Reshaping a minibinder against a bacterial ABM domain

An arginine, long and positively charged, stands beside a proline on a largely helical surface rich in alanine and leucine. This surface belongs to our target, a bacterial ABM domain-containing protein, and the binder is a 63-residue minibinder.

Target sequence: MTAGAGPTVICTYRVRRGREREFEALLACHWPALREAGLVTAELSQVYRGADETGKTVFVEIFTWRDAAAVEEAHRRAEVTALWRPMGALCEERLGRPAMEFPHVQRVTPRP

Starting binder: QPPPYMTDEQFEEAMRLLQKMYREAKAEKESGKGDEDSYAEEFGEEDFELALRFLRRLYRRSQ

Co-folded model of the target and the binder:
Amino acid sequence: MTAGAGPTVICTYRVRRGREREFEALLACHWPALREAGLVTAELSQVYRGADETGKTVFVEIFTWRDAAAVEEAHRRAEVTALWRPMGALCEERLGRPAMEFPHVQRVTPRP
Amino acid sequence: QPPPYMTDEQFEEAMRLLQKMYREAKAEKESGKGDEDSYAEEFGEEDFELALRFLRRLYRRSQ
């Protein structure tokens, strides 16, 4: 199961002004829910709150999917997508950028 | 080692906020005053019930 782990995702959430506390409460449940469903690795997620270049709030959540299939499985799990919808409702598009972004990344090991 | 689960306070706050969001979305839909970017129209009763069921299960397993 750990061999061939899926992509790491850097979730970026552009949270509507005044809705940050609500979003943070839902975000606190997000990774634990994915872990309980067996969709992510055991590596604890990293969560950050910051601001974009215009000073508006952004949350960042980083975790690794169990494997490539887990990504598609999450979209088929009604209880998972039911959590994503209220999370998305608290987010907004900004300057042509989508309310939420989920780029898949790979860890690199820089050489000294 | 098992991941950290929700505390009583986190569970209660998440439940309260989901209920509040559902009420707000329902009220906006009935009034017809939601803006064009409102995601409230996508947050229906089924979504609320599923999210609540999922959070309750998560909370029980964190005991």

Every structure and effect here comes from computer prediction, with no experimental confirmation. All mutations are in the binder. Each mutant is built on, and compared with, the reference, meaning the best design so far.

Q: Binder E24 forms a salt bridge with target R19, and L50 rests on target A82. Would E to F at position 24, with L to N at position 50, disrupt binding?

A: Yes, predicted binding suffers. The model cannot place this mutant reliably, so there are no new contacts to interpret. Losing a charge pair and a hydrophobic contact together may explain it.

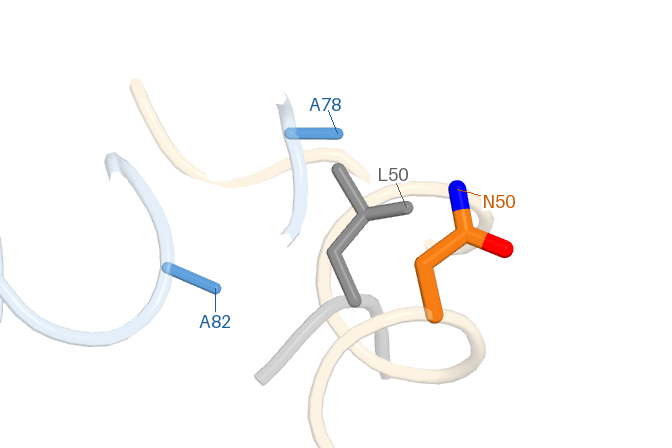
L to N at position 50 near target A78 and A82, with the old side chain gray, the new one orange and target residues blue. Here and below, any dashes link polar atoms that lie close in one sampled model; the discussion ignores those that don't recur across predictions.

Q: Binder Q10 grazes target A28, L17 lies against target E22, and L18 against target L26 and P86. Do Q to L at position 10, L to M at 17 and L to I at 18 cost us anything?

A: No, predicted binding holds, and the reference stays. L10 covers target A25 and A28, while M17 and I18 keep the old partners. Binder L50 slips off target A82, perhaps offsetting the added packing.

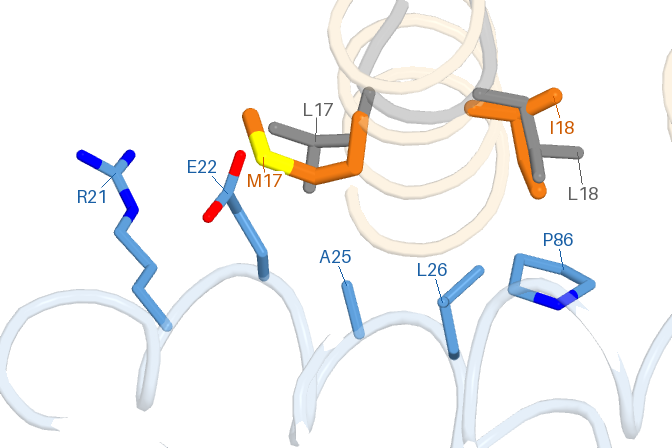
L to M at position 17 and L to I at 18, with target E22, L26 and P86.

Q: Binder L17 contacts target E22, and D37 just brushes target R16. Is L to V at position 17, with D to N at 37, a gain-of-affinity pair?

A: Yes, predicted affinity improves greatly, and this mutant becomes the reference. V17 touches target L26 as well as E22, while N37 has no stable partner. The compact valine may seat the first helix more snugly, though neither mutation is tested alone.

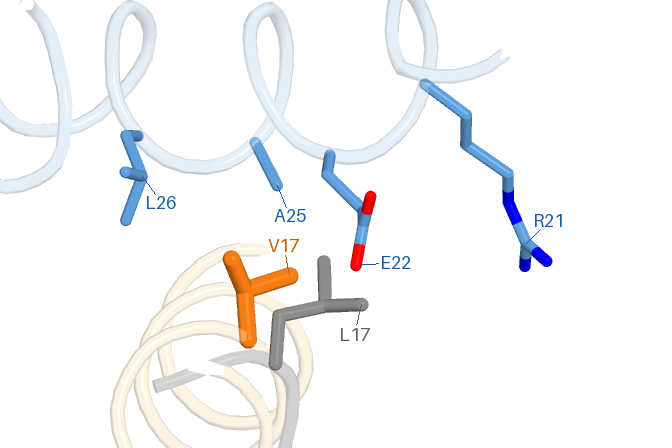
L to V at position 17, with target E22, A25 and L26.

Q: Binder L18 sits on target L26 and P86, and E24 pairs with target R19. Do L to I at position 18 and E to D at 24 favour binding or disfavour it?

A: They disfavour it in the model. I18 keeps only target L26, and D24, a carbon shorter than glutamate, seems unable to reach target R19. I18 appeared earlier without net harm, which casts some suspicion on D24.

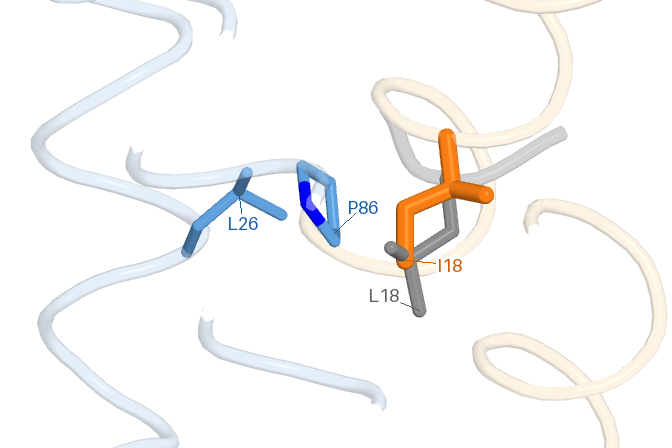
L to I at position 18, with target L26 and P86.

Q: Binder N37 has no stable partner, E42 skims target R85, and D47 bridges to that arginine while touching target A82. Would N to Q at position 37, E to R at 42 and D to Y at 47 disrupt binding?

A: Yes, binding is predicted to weaken. Q37 finds no partner, Y47 touches target R85 without a salt bridge, and R42 brings positive charge close to it. Exchanging attraction for repulsion is the likely problem.

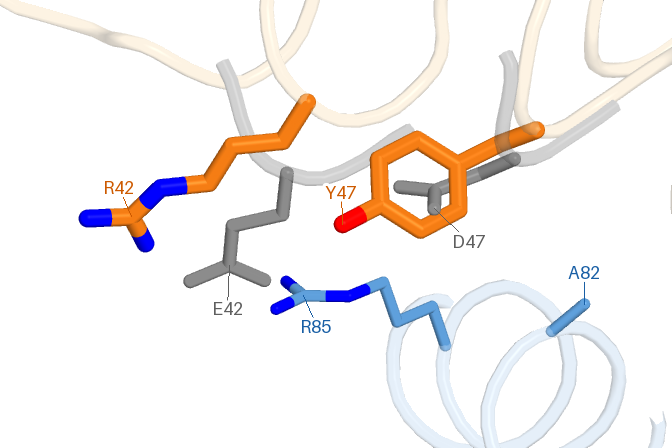
D to Y at position 47 and E to R at 42, with target A82 and R85.

Q: Binder A14 lightly touches target A25, L26 and C29, while F54 lies on target A33, E79 and V80. Do A to V at position 14 and F to L at 54 cost us anything?

A: No, computed binding is about level, and the reference stays. V14 presses on target A25 and C29, and L54 trades target V80 for L83. Leucine appears large enough for this hydrophobic spot.

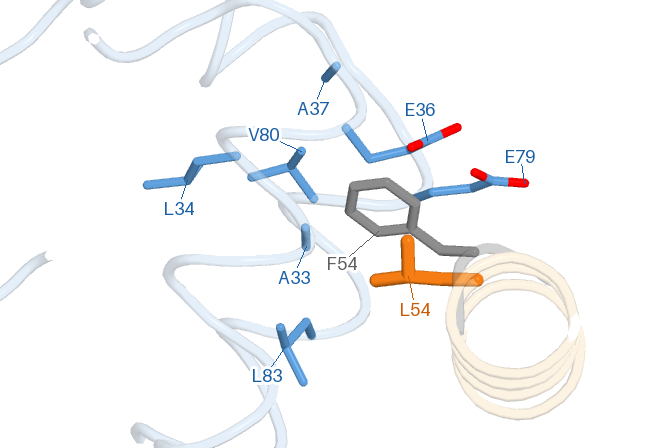
F to L at position 54, with target A33, E79, V80 and L83.

Q: Binder F43 covers target P86, F54 meets target A33, E79 and V80, and R61 bridges to target E36. Do F to M at position 43, F to V at 54 and R to Q at 61 bring a gain of affinity?

A: No, predicted affinity falls sharply, and no dependable bound arrangement emerges. Shedding aromatic bulk along with a salt bridge may remove too much support at once.

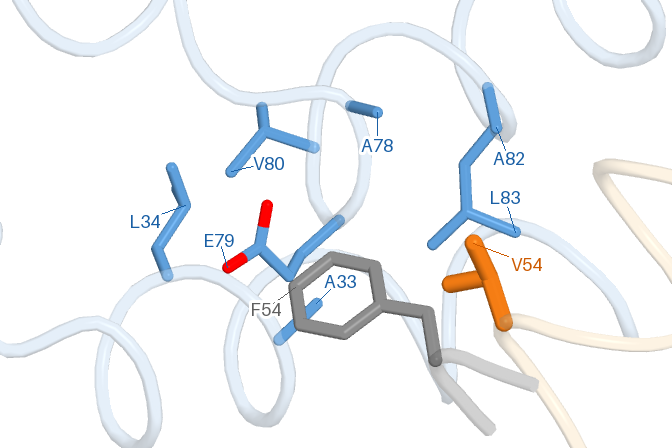
F to V at position 54, with target A33, E79, V80 and L83.

Q: Binder E24 pairs with target R19, Y39 rests on target A89, and F43 on target P86. Do E to I at position 24, Y to F at 39 and F to M at 43 favour binding or disfavour it?

A: The prediction disfavours them. F39 adds target R19 and L90, and M43 adds target R85, but I24 loses its partner and binder F54 leaves target A33 and V80. The extra packing apparently cannot repay those losses.

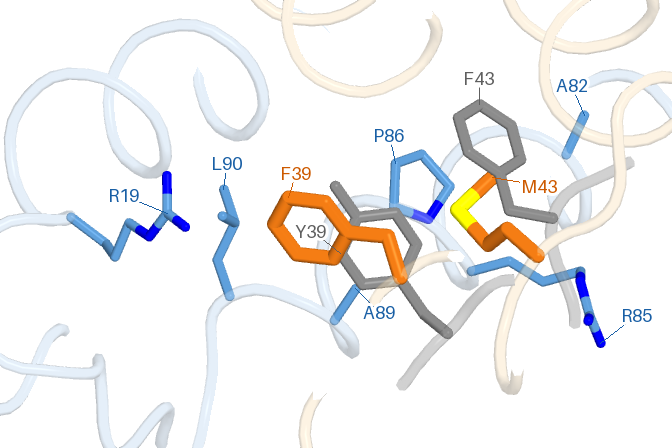
F to M at position 43 and Y to F at 39, with target R19, R85, P86, A89 and L90.

Q: Binder E24 bridges to target R19, L50 covers target A78 and A82, and R61 bridges to target E36. Would E to D at position 24, L to P at 50 and R to K at 61 disrupt binding?

A: Yes, modelled binding declines. K61 preserves its salt bridge, but D24 again makes no lasting contact and P50 only grazes target A82. Proline, lacking a backbone NH, may also strain the third helix.

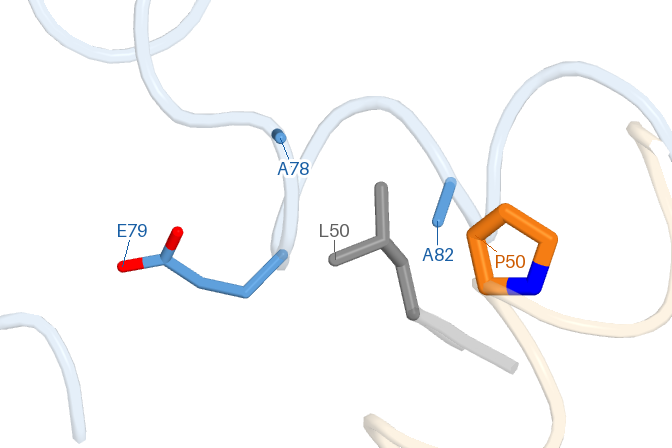
L to P at position 50, with target A78, E79 and A82.

Q: Binder L55 touches target C29, and R57 forms salt bridges with target E36 and E79. Do L to Y at position 55 and R to S at 57 cost us anything?

A: Yes, some predicted binding is lost. Y55 additionally reaches target L83, but S57 engages neither glutamate, and binder F54 loses target V80. This acidic patch probably needs a long, positive side chain.

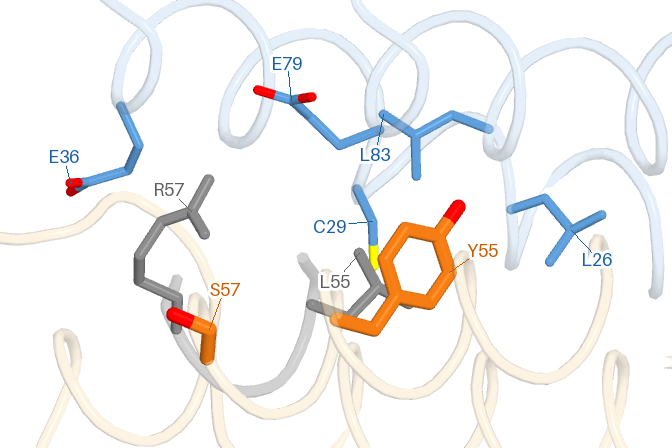
L to Y at position 55 and R to S at 57, with target C29, E36, E79 and L83.

Q: Binder V17 meets target E22 and L26, E42 skims target R85, and F54 lies on target A33, E79 and V80. Do V to I at position 17, E to A at 42 and F to G at 54 raise affinity?

A: No, they greatly reduce predicted affinity. I17 and A42 have much the same contacts as their predecessors, whereas G54 scarcely reaches the target. Glycine is the chief suspect, since it leaves a gap and tends to destabilise helices.

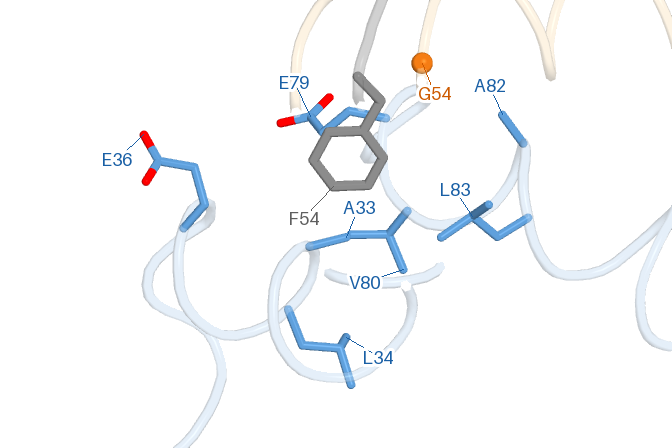
F to G at position 54, with target A33, E79, V80 and A82.

Q: Binder Y39 rests on target A89, F43 on target P86, and D47 bridges to target R85. Do Y to H at position 39, F to Y at 43 and D to F at 47 favour binding or disfavour it?

A: They are predicted to disfavour it. H39 loses contact, and Y43 and F47 both lie against target R85. As with Y47 earlier, an aromatic ring seems a poor substitute for the acid.

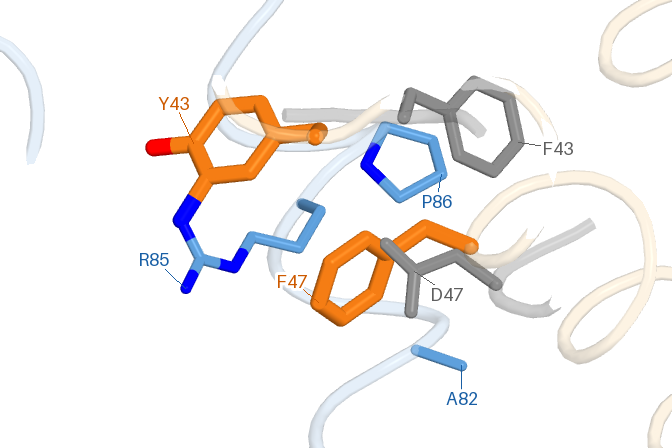
D to F at position 47 and F to Y at 43, with target A82, R85 and P86.

Q: Binder Y5 spreads over target W31, P32, R35 and L44, and F54 over target A33, E79 and V80. Would Y to H at position 5 and F to L at 54 disrupt binding?

A: No, predicted binding looks undisturbed, and the reference stays. L54 again picks up target L83. H5 makes no lasting contact, suggesting that this terminal loop contributes little.

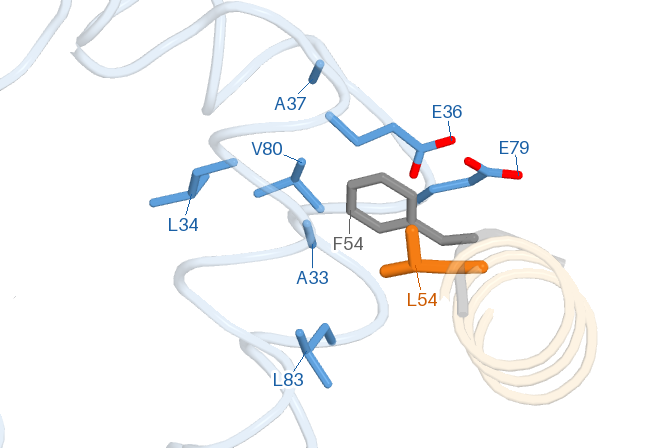
F to L at position 54, with target A33, E79, V80 and L83.

Q: Binder M21 sits on target P86 and L90, Y39 touches target A89, and A40 has no stable partner. Do M to I at position 21, Y to D at 39 and A to L at 40 cost us anything?

A: No, predicted binding improves, making this the new reference. I21 keeps the same partners, D39 meets target R85, G88 and A89, and L40 rests on target A89. Binder N37 now hydrogen-bonds to the backbone of target A89, and E42 bridges to target R85. The second helix seems better seated, though no single mutation can claim the credit.

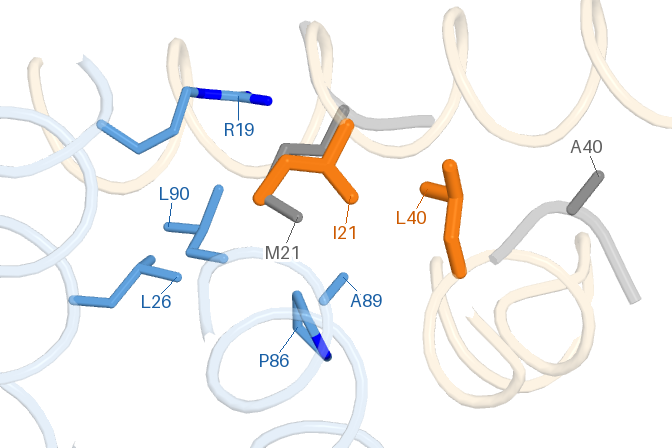
M to I at position 21 and A to L at 40, with target P86, A89 and L90.

Q: Binder L40 lies on target A89, and A51 on target A82. Is L to W at position 40, with A to Q at 51, a gain-of-affinity pair?

A: No, computed affinity drops steeply. Q51 adds target L83, but W40 hardly touches target A89. Binder N37 loses its hydrogen bond, and D39 leaves target G88 and A89. The bulkier side chains may prise the surfaces apart.

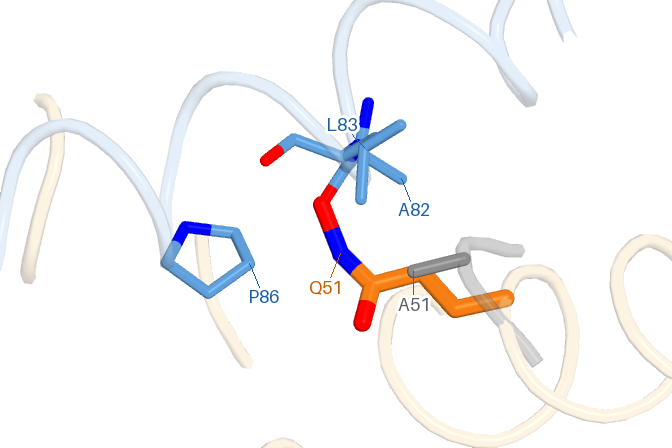
A to Q at position 51, with target A82, L83 and P86.

Q: Binder P2 and Q19 have no lasting contact with the target. Do P to D at position 2 and Q to K at 19 favour binding or disfavour it?

A: Neither, the prediction suggests, so the reference stays. D2 and K19 also make no contacts, which probably explains the indifference.

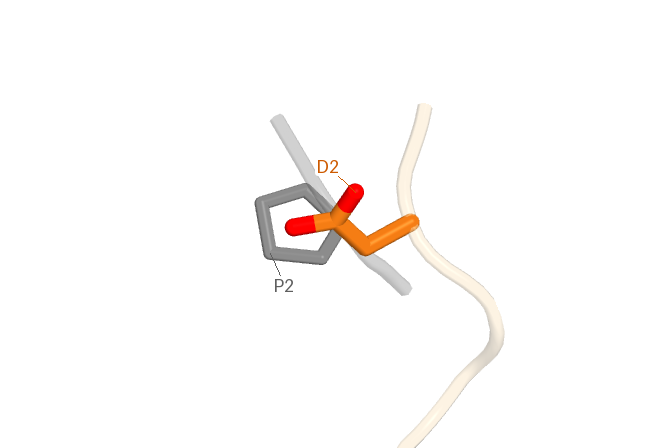
P to D at position 2, with no target residue close enough to draw.

The best design overall carries L to V at position 17, M to I at 21, D to N at 37, Y to D at 39 and A to L at 40. Its interface is modelled with confidence, and it is predicted to bind far better than the start.

Final binder: QPPPYMTDEQFEEAMRVLQKIYREAKAEKESGKGDENSDLEEFGEEDFELALRFLRRLYRRSQ

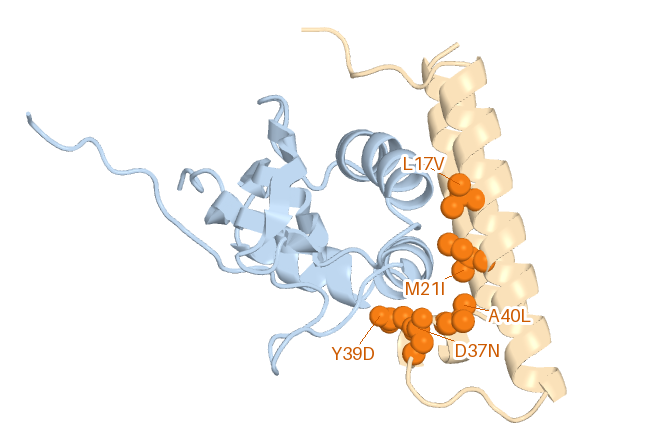
The final complex, with the target pale blue, the binder pale orange and side chains that differ from the start as orange spheres.

What does this target want? Most mutations come in groups, so the lessons are inferences. The predictions favour aliphatic side chains at binder positions 17, 18 and 21 against target L26, P86 and L90, and leucine at 50 over target A78 and A82. Position 54 needs a substantial hydrophobe, F or L, between target A33 and E79. Binder F43 covers target P86, while N37, D39 and L40 gather around target A89.

Around this core, the predictions favour matched charges: binder E24 for target R19, binder E42 and D47 for target R85, and binder R57 and R61 for target E36, with R57 also reaching target E79. They argue against shortening or neutralising these side chains, placing positive charge beside target R85, putting V or G at binder position 54 or N or P at 50, and enlarging positions 40 and 51 together.